# Reading an antibody interface with archaeal ATP synthase subunit alpha

The target is an archaeal ATP synthase subunit alpha, possibly a single domain of it: MSAEIFKVAGPVVVATGMDAQMYDVVYVGKEELMGEVIQIEGEKSYIQVYEDTTGVKPGEPVKKHRTTTIRRTRSGPTRLDL

The starting binder is an antibody Fv: VH: QVQLQESGPGLVKPSETLSLTCTVSGFSVSRYLSHWVRQAPGKGLEWLGVIIPGVGAKYNTPFTSRLTISVDTSKNQFSLKLSSVTAADTAVYYCARSLRGAFDHWGQGTLVTVSS VL: EIVLTQSPDFQSVTPKEKVTITCRASQSVNNNLHWYQQKPDQSPKLLIKHASELQSGIPSRFSGSGSGTDFTLTINSLEAEDAATYYCQQMNQRPVTFGQGTKLEIK

Backbone model:
């Protein structure tokens, strides 16, 4: 079972198939946009995405952040901010 | 540089509506969770609610009938309206941003007094 | 809702001493417990996030520990500027709640 986007609601993305915990850092879609889990309801995880979600579609992958140190320079938070 | 700034009238009459605006810079209100928190004089912190972009507002239980939190993404602002105020609503009102459940940036706070 | 109970409510302390403040949650908040410092007429300031992670710009004399329901904020060598009120906070479950506060004064 792989984690994928179920629905895009503006800056919030709903994912299914993700064994997530509250506030897990995740990467959304083909472009791996950074976000965090802000709500879990049953099998659905609600992800606040820090980057522009334009072009992100249902069925694209979602991946949990690995516990290695990563510094990002996009307009969202960096590893040091998390 | 992340900044939040509260604005609005500092004096509100009982039974009227308290209205505040938080102006935000350094991040987009459409990409982060933005909250209102208040503190009555000499008392602790009380969470009022959050605006979740694309989803809507969630309110602390005692305020569900009186509180509206809204967002204006074109101005990078979010707002609070609290209806039917009493002296018990006198407090310093803060806007704040959360990241992974922690409030990492706060506005300066604005005192709102409910008095005749 | 999750109630956070801090101890003590008030403590008068001598500079250079170690200070310990506790926060007990009415049910597990995992590591989603955060600590703030508030000085008179100022906004709260985030000190410790996720139980033990020191916020950027905060002196290393501050530390946090705990998980689940029992949490501790420690100031290893108290300085005069540490006189303030300290709050714990959780957002593991809405509504967001704060502890009642612990006021520290310098003797």
């Amino acid at each position: 079972m792989s984690a994928e986007i179920f629905k895009v609601a503006g800056p919030v993305v709903v994912a299914t198939g993700m064994d997530a915990q509250m506030y897990d850092v995740v990467y959304v879609g083909k472009e791996e946009l950074m976000g965090e889990v802000i709500q879990i309801e049953g099998e659905k995880s609600y992800i606040q995405v820090y980057e522009d979600t334009t072009g992100v579609k249902p069925g694209e992958p979602v991946k949990k952040h690995r516990t290695t140190t990563i510094r990002r320079t996009r307009s969202g938070p960096t590893r040091l901010d998390l | 540089q992340v900044q939040l700034q509260e604005s609005g009238p500092g004096l509100v009459k009982p039974s009227e509506t308290l209205s505040l605006t938080c102006t935000v810079s350094g991040f987009s209100v459409s990409r982060y969770l933005s909250h209102w928190v208040r503190q009555a004089p000499g008392k602790g912190l009380e969470w009022l609610g959050v605006i979740i972009p694309g989803v809507g507002a969630k309110y602390n239980t005692p305020f569900t009938s009186r509180l509206t939190i809204s967002v204006d993404t074109s101005k990078n602002q979010f707002s609070l309206k609290l209806s039917s105020v009493t002296a018990a609503d006198t407090a310093v009102y803060y806007c704040a941003r959360s990241l992974r459940g922690a409030f990492d940036h706060w506005g300066q706070g604005t005192l709102v007094t409910v008095s005749s | 809702e999750i109630v956070l109970t801090q101890s003590p409510d008030f403590q008068s302390v001598t500079p250079k001493e170690k200070v310990t403040i506790t926060c007990r949650a009415s049910q597990s908040v995992n590591n989603n417990l955060h600590w703030y410092q508030q000085k008179p007429d100022q906004s709260p300031k985030l000190l410790i996030k996720h139980a033990s992670e020191l916020q950027s710009g905060i002196p290393s004399r501050f530390s946090g520990s705990g998980s689940g329901t029992d949490f501790t904020l420690t100031i290893n060598s108290l300085e005069a500027e540490d006189a303030a009120t300290y709050y714990c906070q959780q957002m593991n479950q809405r509504p967001v709640t704060f502890g009642q506060g612990t006021k520290l004064e310098i003797k």

Binder residues are marked heavy or light, and numbering runs sequentially along each chain instead of following an antibody scheme. Every structure and outcome here is a prediction, not a laboratory measurement.

The target's site combines strands, carrying Tyr23, Glu36, Ile38 and Gln48, with loops carrying Pro11, Met22, Tyr50, Glu51, Asp52 and Pro77. Its tail adds Leu80, Asp81 and Leu82. Each candidate is built on and compared with the best design so far, called the template.

## Candidate 1: heavy Arg31 to Tyr

Heavy Arg31, in CDR-H1, lies against target Tyr50, Glu51 and Asp52. Its side chain hydrogen-bonds to the Tyr50 backbone, and its backbone to target Gln48. With Tyr here, predicted affinity rises sharply, and this becomes the template.

The tyrosine gives up the Tyr50 hydrogen bond, keeps the other contacts and reaches target Pro11. The heavy Ser30 backbone also gains a bond to target Gln48. Despite the nearby acids, a neutral residue may fit better than a long, charged one.

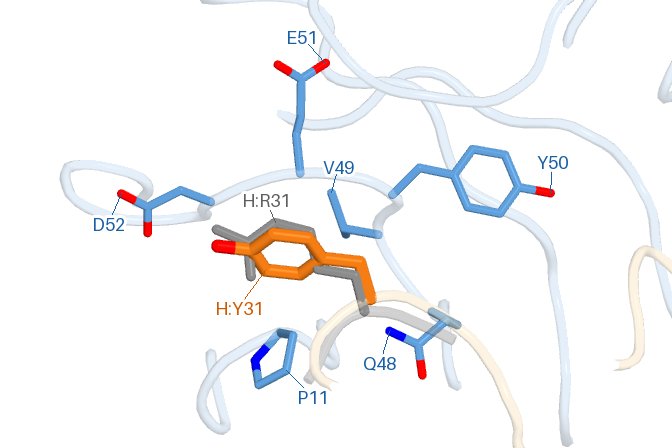
Heavy Arg31 (gray) to Tyr (orange), with target Pro11, Gln48 and Tyr50 through Asp52 in blue. Only one of the repeated predictions is pictured each time, with dashes for its possible hydrogen bonds; some don't hold up in repeat predictions, and the text doesn't count them.

## Candidate 2: light Asn32 to Leu and Asn92 to Leu

Light Asn32, in CDR-L1, rests on target Tyr23, while light Asn92, in CDR-L3, only grazes target Met22 and Tyr23. After both become Leu, the binder is predicted to bind tighter, and both mutations are kept.

Light Leu32 stays on Tyr23, and light Leu92 settles against Met22. Nonpolar side chains plausibly suit this greasy patch, though neither mutation can be credited alone.

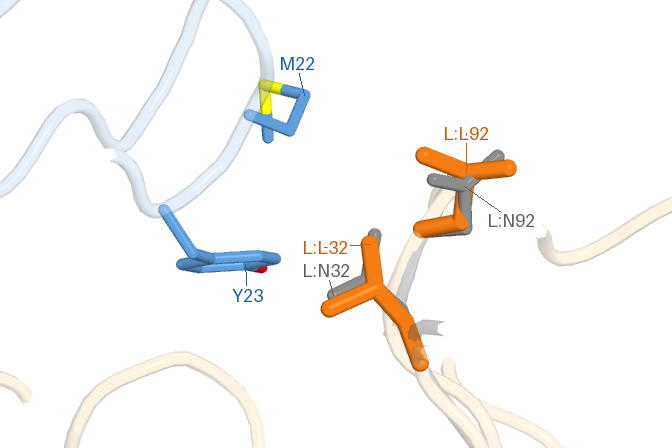
Light Asn32 to Leu and Asn92 to Leu, beside target Met22 and Tyr23.

## Candidate 3: light Gln55 to Glu

Light Gln55, in CDR-L2, brushes target Leu80. The binder with Glu is a weaker predicted hit than the template, which stands.

The glutamate finds no steady partner. Heavy Tyr32 and Leu99 lose target Pro77, and the leucine also loses target Asp81. The added charge may repel Asp81 and unsettle the tail.

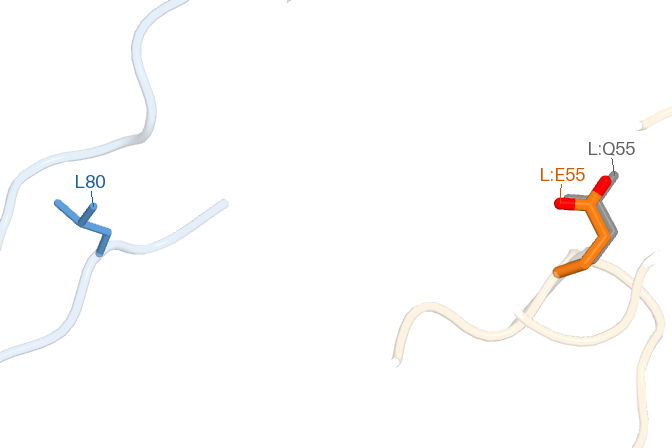
Light Gln55 to Glu, with target Leu80.

## Candidate 4: heavy Ser30 to Arg and Tyr31 to Arg

Both CDR-H1 residues bond to target Gln48 through their backbones, and heavy Tyr31 covers target Pro11 and Tyr50 through Asp52. With two arginines, predicted affinity falls steeply, so neither is kept.

No reliable binding arrangement emerges, leaving no contacts to explain the loss or divide it between the mutations.

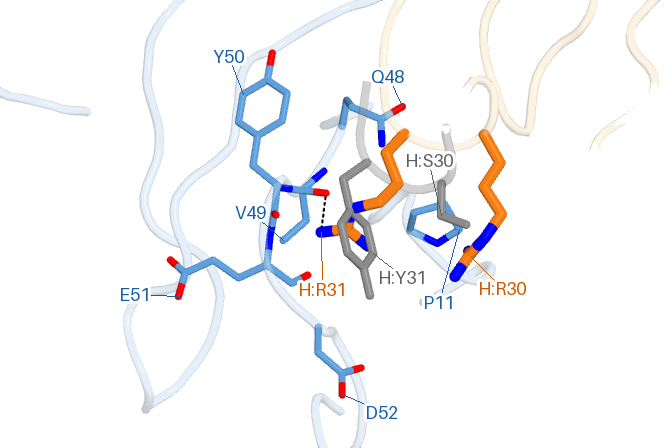
Heavy Ser30 to Arg and Tyr31 to Arg, with target Pro11 and Gln48 through Asp52.

## Candidate 5: heavy Arg100 to Phe

Heavy Arg100, in CDR-H3, hydrogen-bonds to the backbones of target Tyr23 and Leu82 and lies against target Val25, Glu36 and Leu82. Its own backbone bonds to Glu36. After the change to Phe, the binder is expected to bind far more loosely, and the template stays.

This candidate cannot be placed on the target with confidence. A phenyl ring cannot donate arginine's hydrogen bonds, which probably costs an anchor.

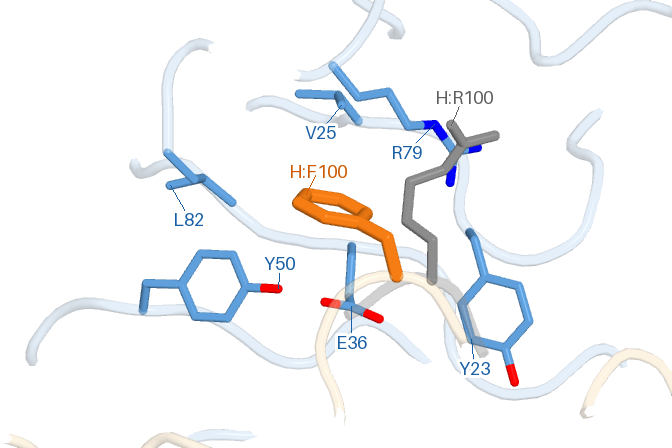
Heavy Arg100 to Phe, with target Tyr23, Val25, Glu36 and Leu82.

## Candidate 6: heavy Arg100 to Lys

The same arginine, bridging the target Tyr23 and Leu82 backbones, now becomes another positive residue. The Lys version is a much weaker predicted hit and is set aside.

Lysine keeps the bonds to target Leu82 and Glu36 but loses target Tyr23 and Val25, and the binder shifts. Charge alone seems insufficient: arginine's branched, flat tip can likely span partners that a single amine cannot.

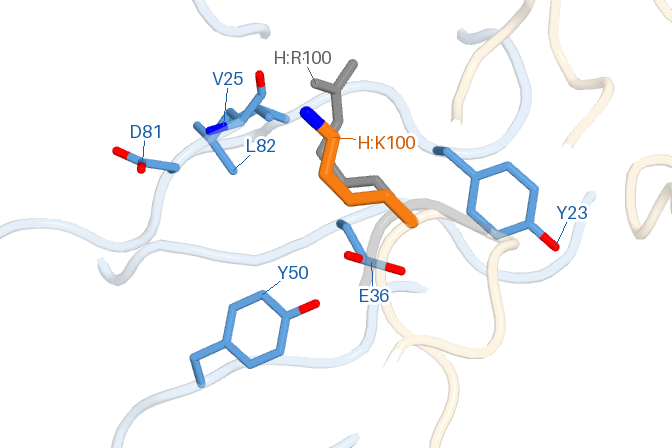
Heavy Arg100 to Lys, among target Tyr23, Val25, Glu36 and Leu82.

## Candidate 7: heavy Tyr31 to Arg and light Leu92 to Asn

Heavy Tyr31 sits on target Pro11 and Tyr50 through Asp52, and light Leu92 on target Met22. With both starting residues restored, computed affinity drops greatly, and the template is unchanged.

Heavy Arg31 keeps its backbone bond to target Gln48 but rests only on Asp52, while heavy Ser30 loses its Gln48 bond. Light Asn92 makes only glancing contact. Either mutation could contribute to the loss.

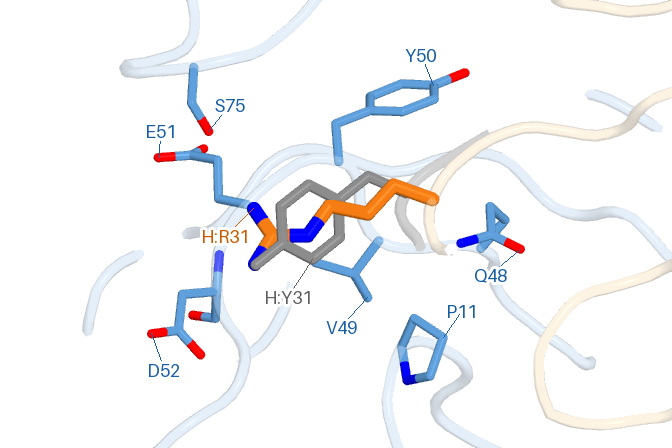
Heavy Tyr31 to Arg, with target Pro11, Gln48, Tyr50 and Asp52.

## Candidate 8: heavy Pro53 to Ala and Leu99 to Glu

Heavy Pro53, in CDR-H2, touches target Pro11. Heavy Leu99, in CDR-H3, nestles among target Tyr50, Pro77, Asp81 and Leu82. After these mutations, modelled binding is far looser, and both are dropped.

Heavy Ala53 still meets Pro11, but heavy Glu99 merely skims target Glu36 and Tyr50, and the binder moves. An acid in a largely nonpolar pocket flanked by acids is the likelier cause, though it is not tested alone.

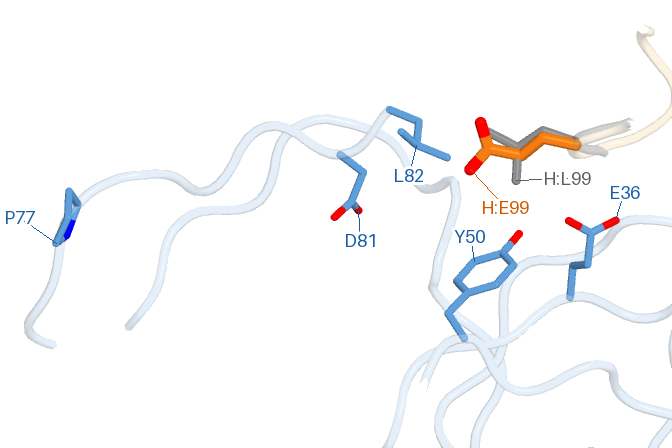
Heavy Leu99 to Glu, with target Glu36, Tyr50, Pro77, Asp81 and Leu82.

## Candidate 9: heavy Leu33 to Ile and Leu99 to Lys

Heavy Leu33, in CDR-H1, contacts target Ile38, while heavy Leu99 sits between target Tyr50, Pro77 and the tail. The binder with Ile and Lys is a far weaker predicted hit, so the template holds.

Heavy Ile33 keeps Ile38 and adds target Gln48. Heavy Lys99 retains only Tyr50, and heavy Arg100 lets go of target Leu82. Lost nonpolar packing at heavy position 99 is a plausible cause, but the isoleucine may share responsibility.

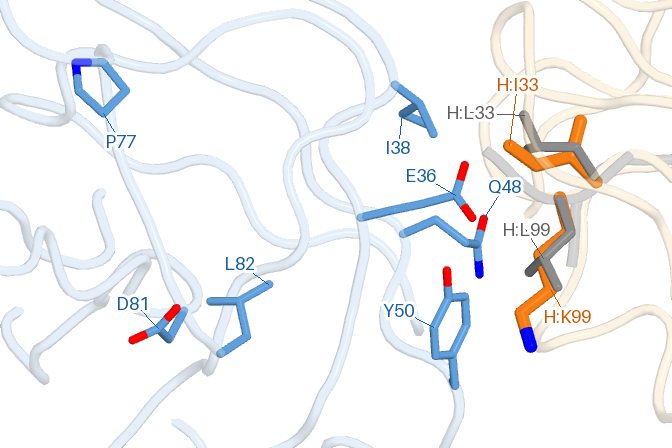
Heavy Leu33 to Ile and Leu99 to Lys, with target Ile38, Gln48, Tyr50, Pro77 and Leu82.

## Candidate 10: light Leu92 to Ile

Light Leu92 leans on target Met22. With Ile, predicted affinity stays about where it was, and the template keeps Leu.

Isoleucine scarcely reaches target Met22 and Tyr23, which suggests that close packing from this position is dispensable.

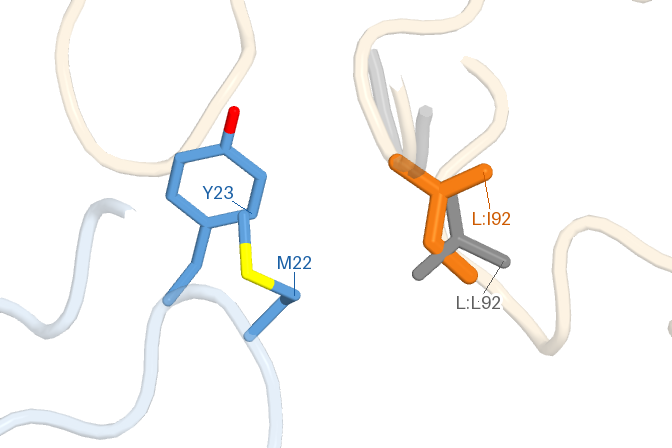
Light Leu92 to Ile, beside target Met22 and Tyr23.

## Candidate 11: heavy Tyr31 to Arg

Heavy Tyr31, over target Pro11 and Tyr50 through Asp52, now changes alone. After the return to Arg, the binder is predicted to bind much more loosely, so Tyr stays.

Arginine keeps most contacts and adds a hydrogen bond to target Ser75, but misses Pro11, and heavy Ile52 leaves target Ile38. The new bond may not repay the cost of partly burying a charge. This mutation alone could account for the losses in candidates 4 and 7.

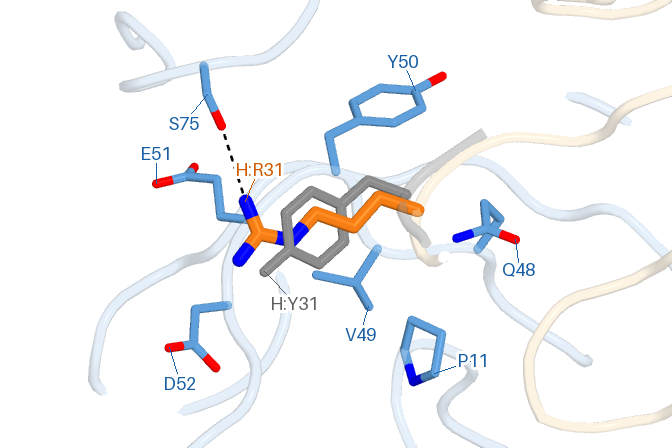
Heavy Tyr31 to Arg, with target Pro11, Tyr50 through Asp52, and Ser75.

## Candidate 12: heavy Tyr32 to Asn and Leu33 to Val

In CDR-H1, heavy Tyr32 lies against target Tyr50 and Pro77, and heavy Leu33 against target Ile38. The binder with Asn and Val is a much weaker predicted hit and is not kept.

Heavy Asn32 instead bonds to the target Ser75 backbone, as does the heavy Ser28 backbone, and heavy Val33 trades Ile38 for target Gln48. The new polar contacts apparently cannot replace the packing of the larger pair.

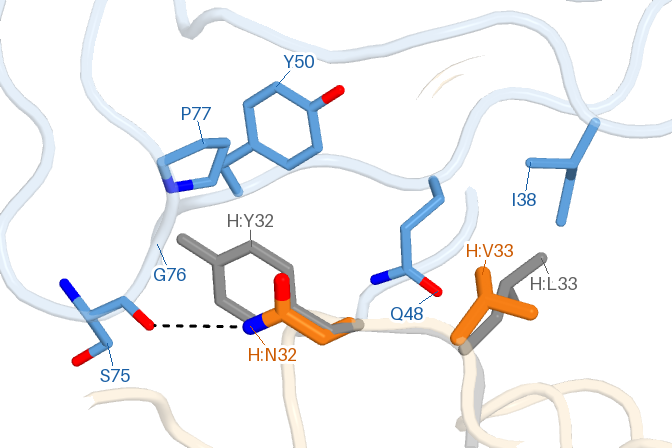
Heavy Tyr32 to Asn and Leu33 to Val, with target Ile38, Gln48, Tyr50, Ser75 and Pro77.

## Candidate 13: heavy Tyr31 to Lys and Leu99 to Asn

Both residues touch target Tyr50, with heavy Tyr31 extending to target Pro11 and heavy Leu99 to the tail. With Lys and Asn, predicted affinity falls sharply, and the template remains.

The modelled placement is too uncertain to supply contacts. Positive charge at heavy position 31 and lost packing at heavy position 99 are both possible causes.

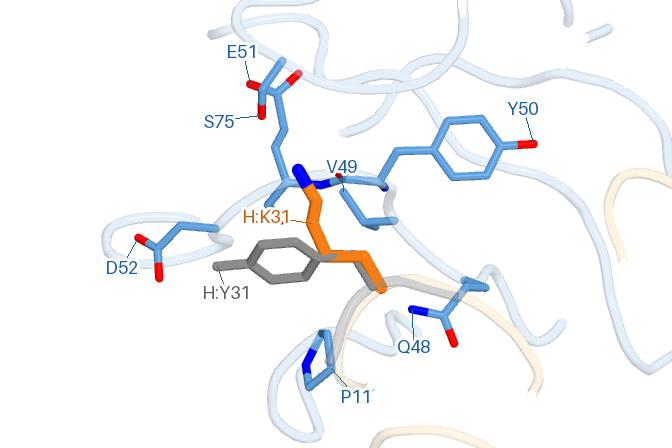
Heavy Tyr31 to Lys, laid onto the template's pose, with target Pro11, Gln48, Tyr50 and Asp52.

## Candidate 14: heavy Gly54 to Pro

Heavy Gly54, in CDR-H2, lightly touches target Ala9 and Pro11. After the change to Pro, the binder is expected to bind more loosely, and Gly is retained.

Proline gains packing against target Ala9, Pro11 and Val12. However, heavy Tyr32 and Leu99 lose target Pro77, and the leucine loses target Asp81. A stiffer loop may improve the local fit at the expense of distant contacts.

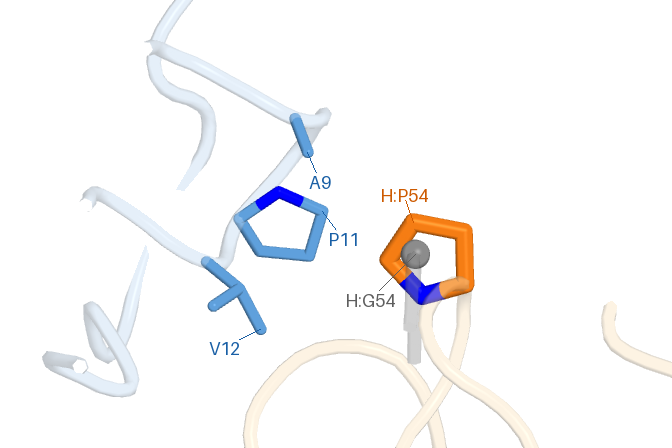
Heavy Gly54 to Pro, with target Ala9, Pro11 and Val12.

## Candidate 15: heavy Pro53 to Ile

Heavy Pro53 rests on target Pro11. The binder with Ile is a stronger predicted hit and becomes the template.

Isoleucine keeps that contact, and heavy Leu33 now also reaches target Gln48. A larger nonpolar side chain or a freer backbone may help, though the contacts change too little to settle the reason.

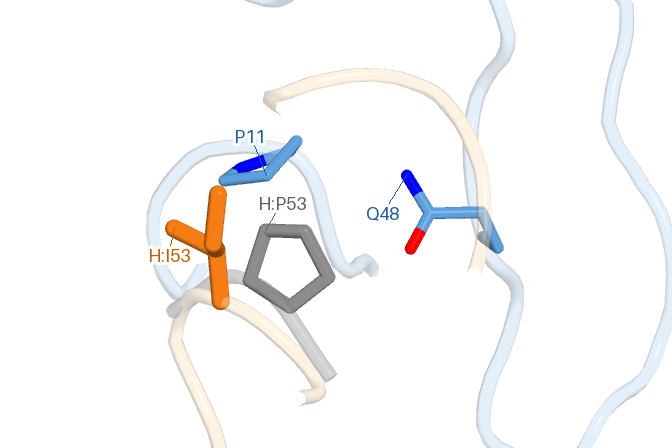
Heavy Pro53 to Ile, with target Pro11 and Gln48.

## Candidate 16: heavy Tyr31 to Asn

Heavy Tyr31 still covers target Pro11 and Tyr50 through Asp52. With Asn, predicted affinity is about unchanged, and the template keeps Tyr.

Asparagine retains target Tyr50, Glu51 and the backbone bond to Gln48, while losing Pro11 and Asp52. The ring thus seems optional in this template, and the gain in candidate 1 may owe more to removing arginine.

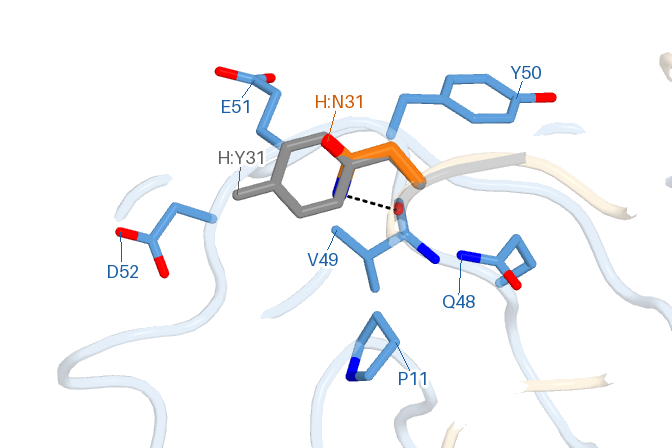
Heavy Tyr31 to Asn, with target Pro11 and Gln48 through Asp52.

## The resulting design

Candidate 15 is the best overall, with far stronger predicted binding than the start. It carries heavy Arg31 to Tyr, heavy Pro53 to Ile, light Asn32 to Leu and light Asn92 to Leu.

Its sequence is: VH: QVQLQESGPGLVKPSETLSLTCTVSGFSVSYYLSHWVRQAPGKGLEWLGVIIIGVGAKYNTPFTSRLTISVDTSKNQFSLKLSSVTAADTAVYYCARSLRGAFDHWGQGTLVTVSS VL: EIVLTQSPDFQSVTPKEKVTITCRASQSVNNLLHWYQQKPDQSPKLLIKHASELQSGIPSRFSGSGSGTDFTLTINSLEAEDAATYYCQQMLQRPVTFGQGTKLEIK

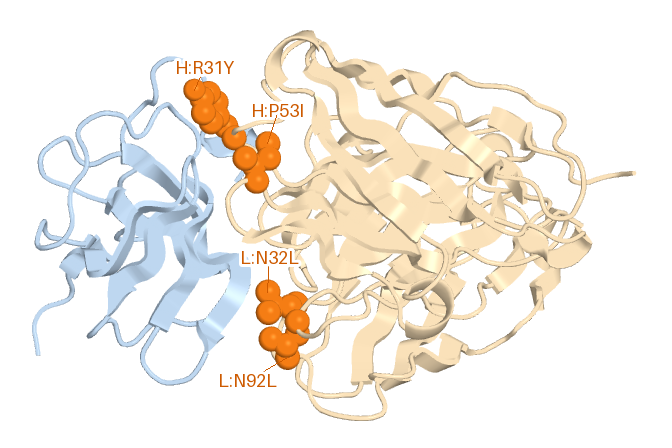
The final complex, with the target pale blue, the binder pale orange and side chains that differ from the start as orange spheres.

## What this target wants

The predictions favor a CDR-H3 with Arg at heavy 100, bridging the target Tyr23 and Leu82 backbones. Neither Lys nor Phe substitutes for it. They also favor nonpolar Leu at heavy 99 and bulky Tyr at heavy 32 around target Tyr50 and Pro77, with heavy Leu33 on target Ile38, although these three positions change only in paired mutations.

At heavy 31, neutral Tyr or Asn is preferred to Arg, and at heavy 53, Ile is preferred to Pro. Leucines at light 32 and 92 together suit target Tyr23 and Met22, and Ile serves about as well at light 92.

The predictions argue against Glu at light 55 and Pro at heavy 54, both of which cost contacts with target Pro77 and Asp81. They also discourage adding positive charge to CDR-H1 merely because target Glu51 and Asp52 lie nearby.